The surface this binder covers is mostly a face of beta strands, rich in methionine and bordered by loops and charged side chains. It belongs to a transporter from Pseudomonas oryzihabitans, and the sequence here may be just one domain of that protein. The binder is a helical minibinder of 70 residues. All the complexes below are computer models, so every binding outcome is a prediction and not a measurement.

Target: MFTAVRYSLAVLLLSQFCSGFAWADVKVEDAWVRAAVPGQVATGAFMVLTADQDSQLLQAHSGVAKDVQIHEMFMQGDVMRMQQVKAITLPARQPVSLDPHGYHIMLMGLNRTISAGDKVPITLVVKDSSGREQSVEVLAPVMPLDATGIRTSEHSQQEH

Starting binder: MEEEEKKRRILFIIIQNLMLFEMSLKHELEKGEITSPEEREAVKEFLEFLEELIKALQKFYREFFRRRRR

At the start, the binder's first helix lays F12, I15, Q16, M19, L20 and M23 across a patch that includes the target's M73, M80, M82 and M106. The second helix meets the target around D78 and M80. Each variant is built on the best design so far, which I call the template. Edited residues are always the binder's, and the residues they contact are the target's.

First come N17->K and E33->K. N17, on the first helix, only grazes R34, Q40 and L145, while E33, in a loop, forms a salt bridge with K66. The pair gives a worse binder by prediction, with no reliable placement on the target. Both edits put positive charge near a positive target residue, so repulsion is plausible, but either could be responsible.

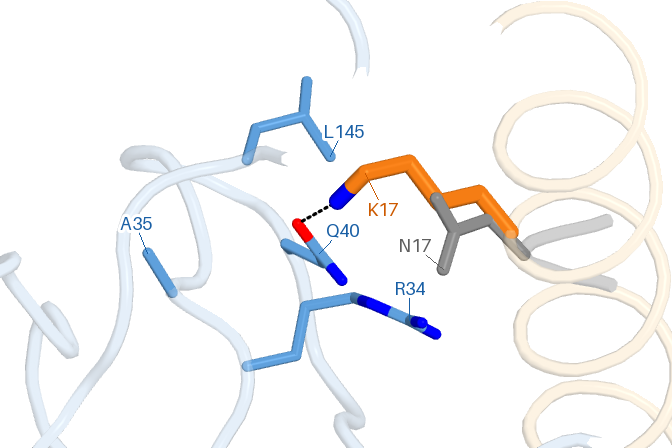
N17->K near target R34, Q40 and L145, with the old side chain in gray, the new one in orange and target residues in blue. Only one of the repeated predictions is pictured each time, with dashes for its possible hydrogen bonds; the text goes by what most predictions agree on, which may be fewer bonds.

H27->N changes a first-helix histidine that brushes D67. This binder is predicted to bind about as strongly as the template. Asparagine sits loosely against D67 and Q69, so one light polar contact seems to substitute for another. The template keeps H27.

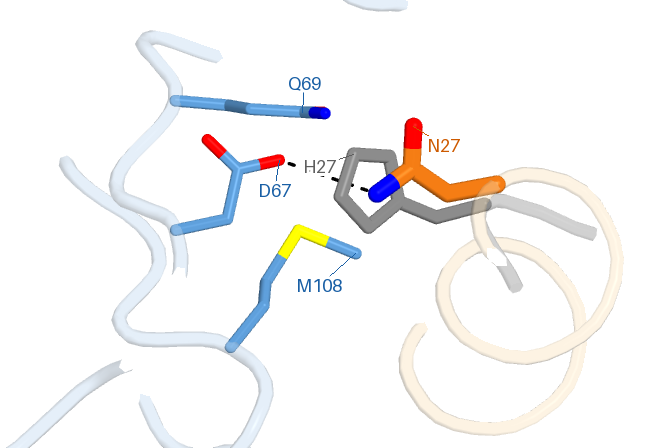
H27->N with target D67, Q69 and M108.

E2->H and R9->T both fall early in the first helix, where E2 has no lasting target contact and R9 skims T148. The pair is predicted to be affinity-neutral. H2 makes no steady contact either, and T9 lightly meets L145 and T148. The binder shifts on the target, but probably had little to lose at these positions. Neither edit is kept.

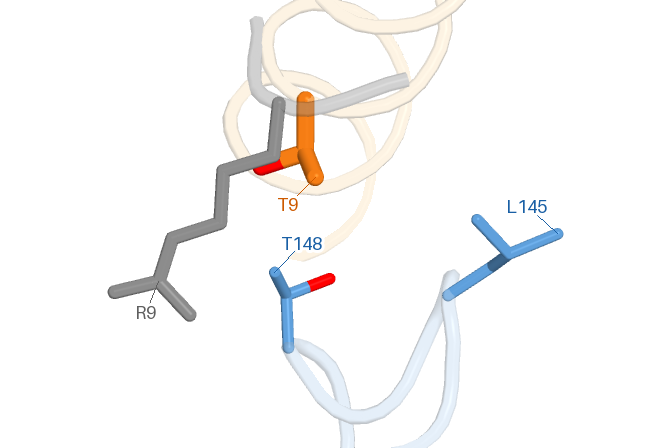
R9->T near target L145 and T148, with the old binder laid onto the new pose.

E3->G removes a side chain near the N terminus that has no persistent partner on the target. Against the template, it likely ties on binding. Glycine finds no partner either, and its usual cost to a helix may be small this close to the end. E3 stays.

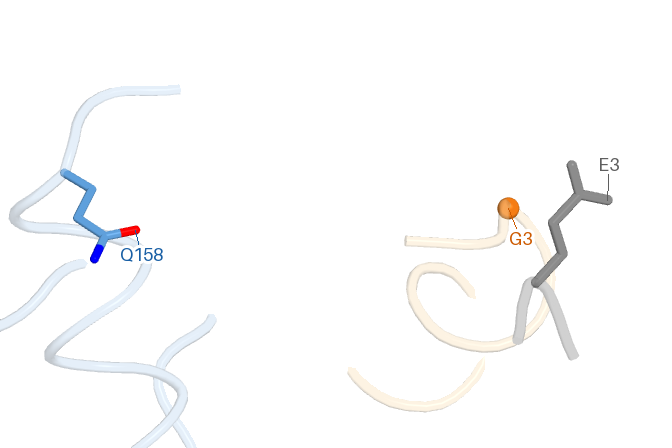
E3->G with target Q158.

F12->V comes with E33->Q. The F12 ring rests against M73, M80, P100 and H101, and E33 pairs with K66. The prediction is a worse binder, and its position on the target becomes uncertain. Valine is probably too short to fill the ring's space, but glutamine also gives up the charge needed for the salt bridge, so I can't separate the two.

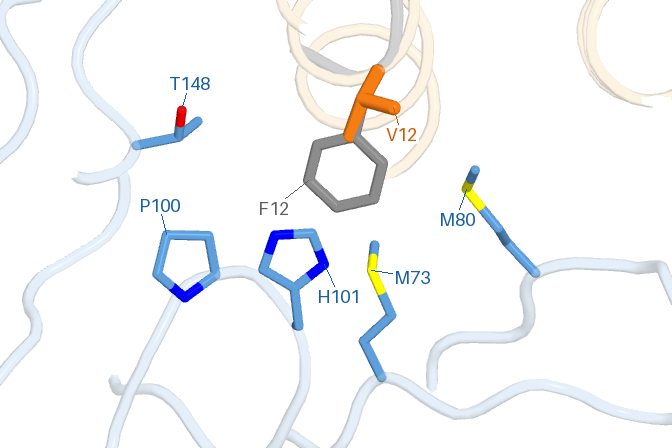
F12->V among target M73, M80, P100 and H101, with the variant laid onto the earlier design's pose.

Next are I34->V and Q58->R. The binder's I34 is a loop residue without steady target contact. Q58, on the second helix, lies against M80 and hydrogen bonds to its backbone. This variant is expected to bind more weakly than the template, and it has no trustworthy docked model. Arginine may not reproduce glutamine's backbone bond, though a change in the binder's own packing from V34 is also possible.

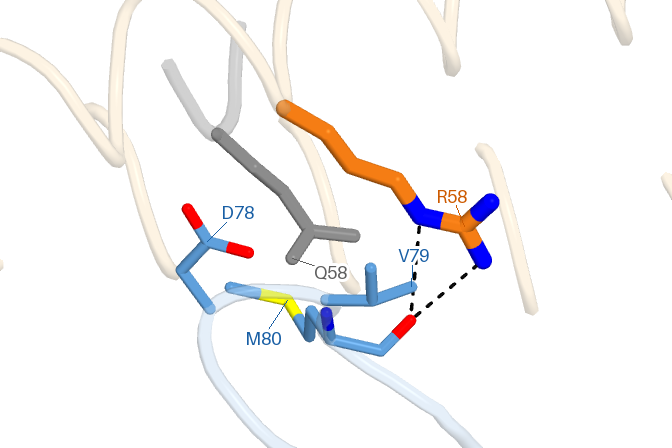
Q58->R beside target D78, V79 and M80.

E2->D and E3->D shorten two N-terminal glutamates, neither of which holds on to the target. The computed effect is neutral for affinity. The aspartates keep the charge and make no lasting contact, which fits an end of the helix that contributes little. The starting design is still the template.

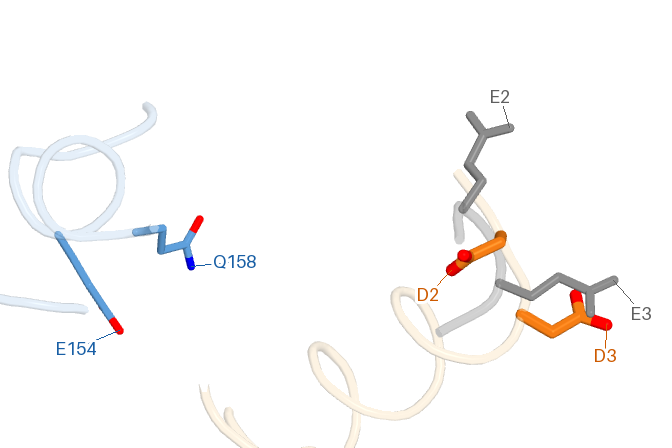
E2->D and E3->D with target E154 and Q158.

F21->Q replaces a first-helix phenylalanine that has no stable contact with the target. Against the template, it likely wins on binding, and by a wide margin. Q21 nestles against Q40 and A42 and hydrogen bonds to the backbone of V41 and A42. Nearby, the binder's N17 gains a hydrogen bond to Q40, and its S24 meets M108 and bonds to the G109 backbone. Q16 loses its bond to R34.

An amide can both donate and accept hydrogen bonds, which a phenyl ring cannot do in the same way. The likely explanation is that glutamine satisfies exposed target backbone and helps seat this stretch of helix. This variant becomes the template.

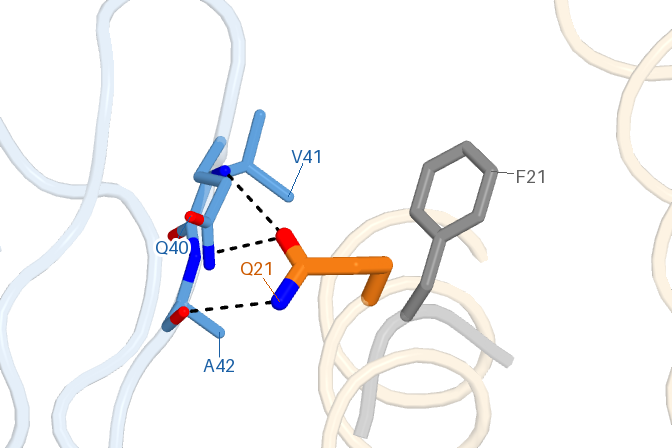
F21->Q with target Q40, V41 and A42.

E28->R is combined with R62->L. E28, on the first helix, is in slight contact with V41 and G109, and R62, on the second, leans on D78. The result is a much worse binder in the prediction. R28 has no steady contact, while L62 still reaches D78. The binder also loses the bond from Q21 to the A42 backbone and the contact between L25 and V41. Loosening that edge may explain the drop, although leucine is also a poor partner for an aspartate. Neither edit is tested alone.

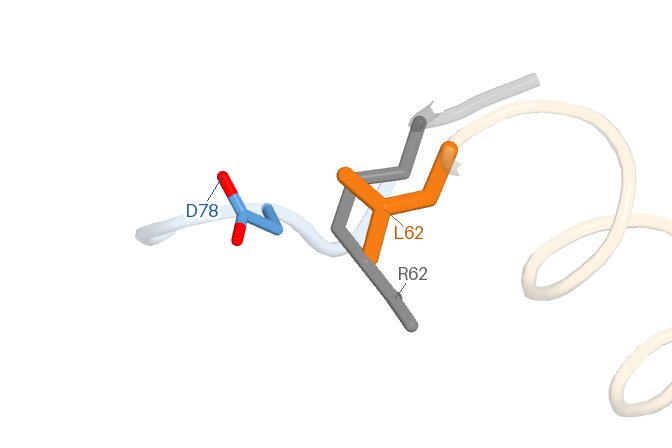
R62->L beside target D78.

Y61->N and R62->N alter neighbors on the second helix, which contact M80 and D78 respectively. The variant is modeled to bind about as well as the template. N61 retains only a faint touch on M80, and N62 still lies against D78. Apparently neither the aromatic ring nor the positive charge is essential here. The template is unchanged.

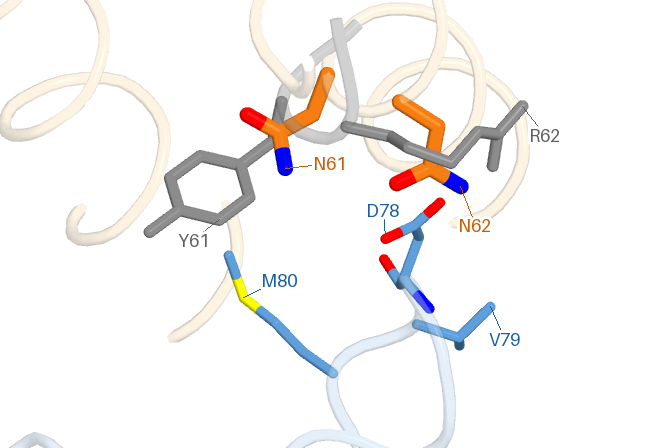
Y61->N and R62->N with target D78, V79 and M80.

F12->Y and Q21->K act on two parts of the first helix. F12 sits among M73, M80, P100 and H101, and Q21 contacts Q40 and bonds to the V41 and A42 backbone. The pair is predicted to be strongly affinity-reducing, and no dependable pose emerges. Lysine cannot accept a hydrogen bond as glutamine does, and tyrosine's hydroxyl may crowd the ring's site. Either or both could account for it.

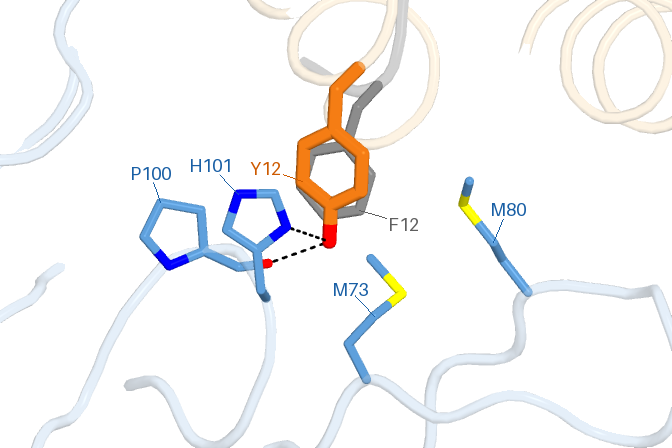
F12->Y among target M73, M80, P100 and H101.

H27->E revisits a histidine that, in the current template, hydrogen bonds to D67 and rests on M108. This edit likely loses to the template on binding. E27 keeps the M108 contact and bonds to Q69, and the binder's Q16 regains its bond to R34, but the new carboxylate sits close to D67. Charge repulsion probably outweighs the gains, which would fit the earlier tolerance of neutral asparagine.

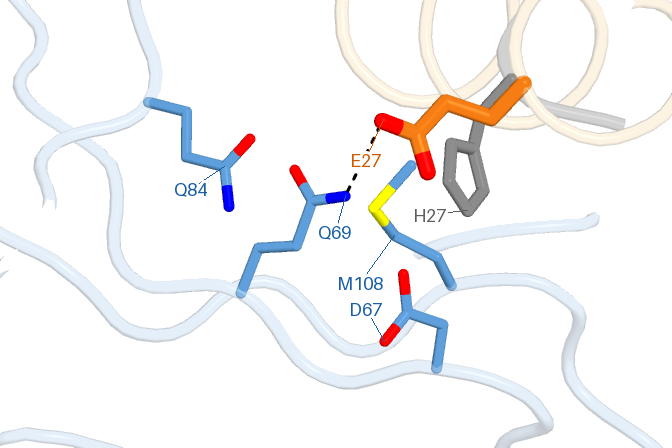
H27->E with target D67, Q69 and M108.

Q16->L arrives with S24->Y, both on the first helix. Q16 contacts M73 and P100 and bonds to the P100 backbone. S24 bonds to the backbone of V41 and G109 and touches M108. Together they give a far worse predicted binder, which the modeling cannot place with confidence. Leucine has no side-chain group for hydrogen bonding, and tyrosine may be too large for serine's space, but their effects are confounded.

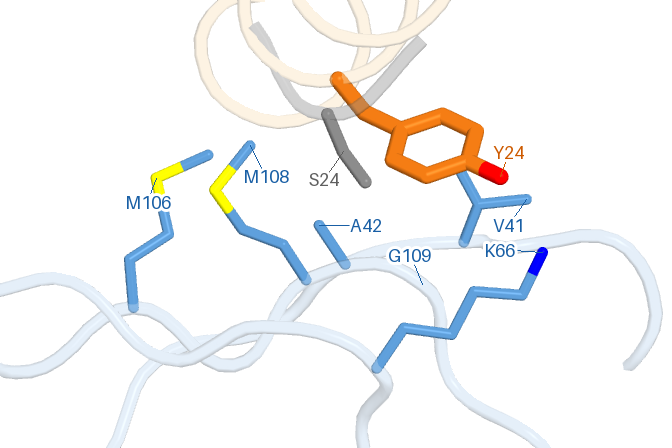
S24->Y near target V41, A42, M108 and G109.

L20->W and M23->I sit in the middle of the first helix. L20 lies over T43, M82 and M106, and M23 over H71 and M82. This binder is predicted to bind more strongly than the template. W20 keeps leucine's partners, extends to R34, G44, F46 and H104, and hydrogen bonds to H104. I23 keeps methionine's partners and adds M106. The binder's Q16 recovers its bond to R34 while losing some packing with P100, and H27 settles against D67.

The broad indole ring seems to fill space that leucine leaves open, and it brings an NH for hydrogen bonding. That makes it the more obvious explanation, but I23 could contribute too. Both edits go into the template.

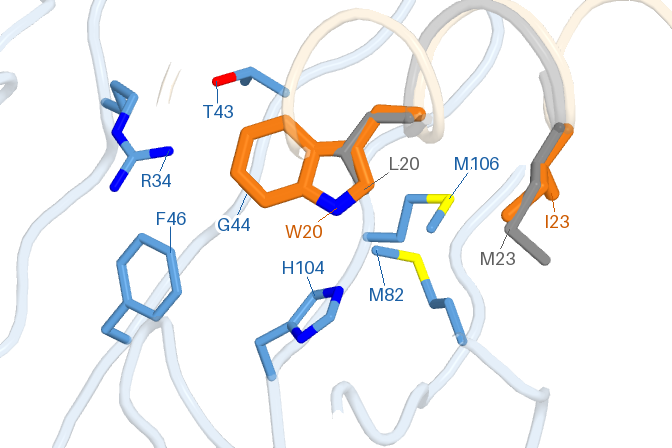
L20->W and M23->I with target R34, T43, F46, M82, H104 and M106.

R9->E and L25->Y change first-helix residues that now lie against T148 and V41 respectively. The pair comes out affinity-neutral in the prediction. E9 keeps T148 and adds contact and a hydrogen bond with H101, Y25 still covers V41, and the binder's M19 picks up M73. The added contacts don't explain why nothing improves. Neither edit is carried forward.

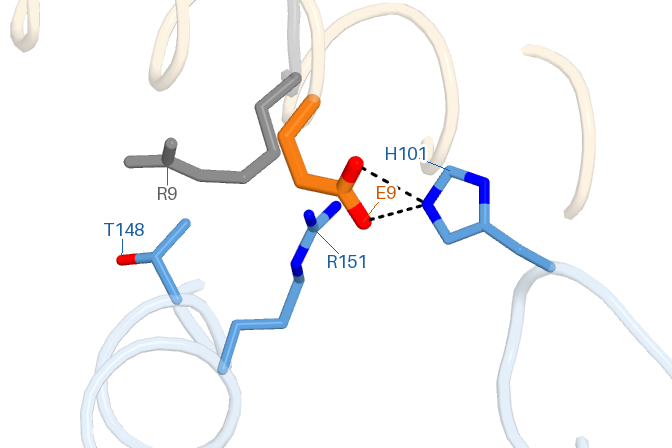
R9->E with target H101, T148 and R151.

S24->A removes the hydroxyl from a serine that touches M108 and bonds to the G109 backbone. It likely ties with the template on binding. A24 keeps the M108 contact without the bond, and the binder's K31 gains contact with D67. Small size may matter more here than the hydroxyl, consistent with the poor prediction for the variant carrying Y24. The template keeps serine.

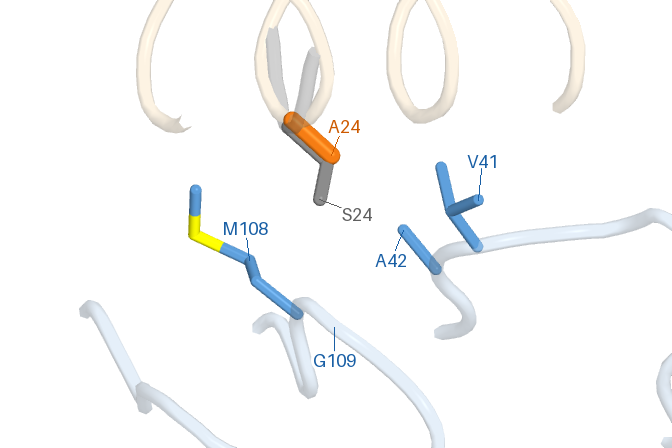
S24->A with target V41, A42, M108 and G109.

Q16->Y and W20->H are one helical turn apart. Q16 touches M73 and bonds to R34 and the P100 backbone, while W20 spreads across R34, T43, G44, F46, M82, H104 and M106. The prediction is essentially no change in binding. H20 covers only M82 and M106 but still bonds to H104. Y16 contacts F46, M73, M82, P100 and H104, bonding to H104 and the P100 backbone. Tyrosine appears to take over some of the space tryptophan vacates, so the edits may offset each other. The template stands.

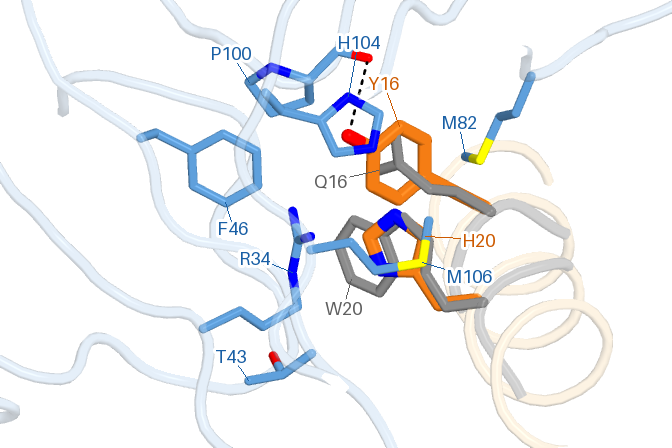
Q16->Y and W20->H with target R34, F46, M82, P100, H104 and M106.

The best design overall carries F21->Q, L20->W and M23->I. It is predicted to bind far better than the start, and its interface is modeled with confidence.

Final binder: MEEEEKKRRILFIIIQNLMWQEISLKHELEKGEITSPEEREAVKEFLEFLEELIKALQKFYREFFRRRRR

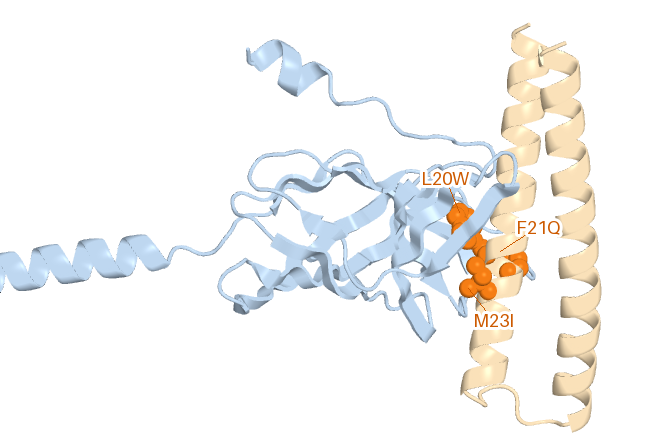
The final complex, with the target in pale blue, the binder in pale orange and side chains that differ from the start as orange spheres.

The predictions favor a first helix that covers the target's methionines with nonpolar side chains and meets exposed backbone with polar ones. The clearest preference is glutamine at binder position 21, facing target Q40, V41 and A42. Near target F46 and H104, they favor a large aromatic that can hydrogen bond, either W20 alongside Q16 or Y16 alongside H20. The binder's F12, I15, M19 and I23 supply nonpolar cover, and Q58 bonds to the target's M80 backbone. These are worth retaining, although none is tested by itself.

Binder position 24 seems to suit a small residue, and position 27 a neutral polar one. Positions 2, 3, 9, 25 and 61 tolerate the changes tried, and 62 accepts asparagine. The most direct thing to avoid is negative charge beside target D67. On the weaker evidence of paired edits, the predictions also discourage positive charge near target R34 or K66, lysine at binder position 21, bulk at 24, loss of hydrogen bonding at 16, and replacing F12 or Q58.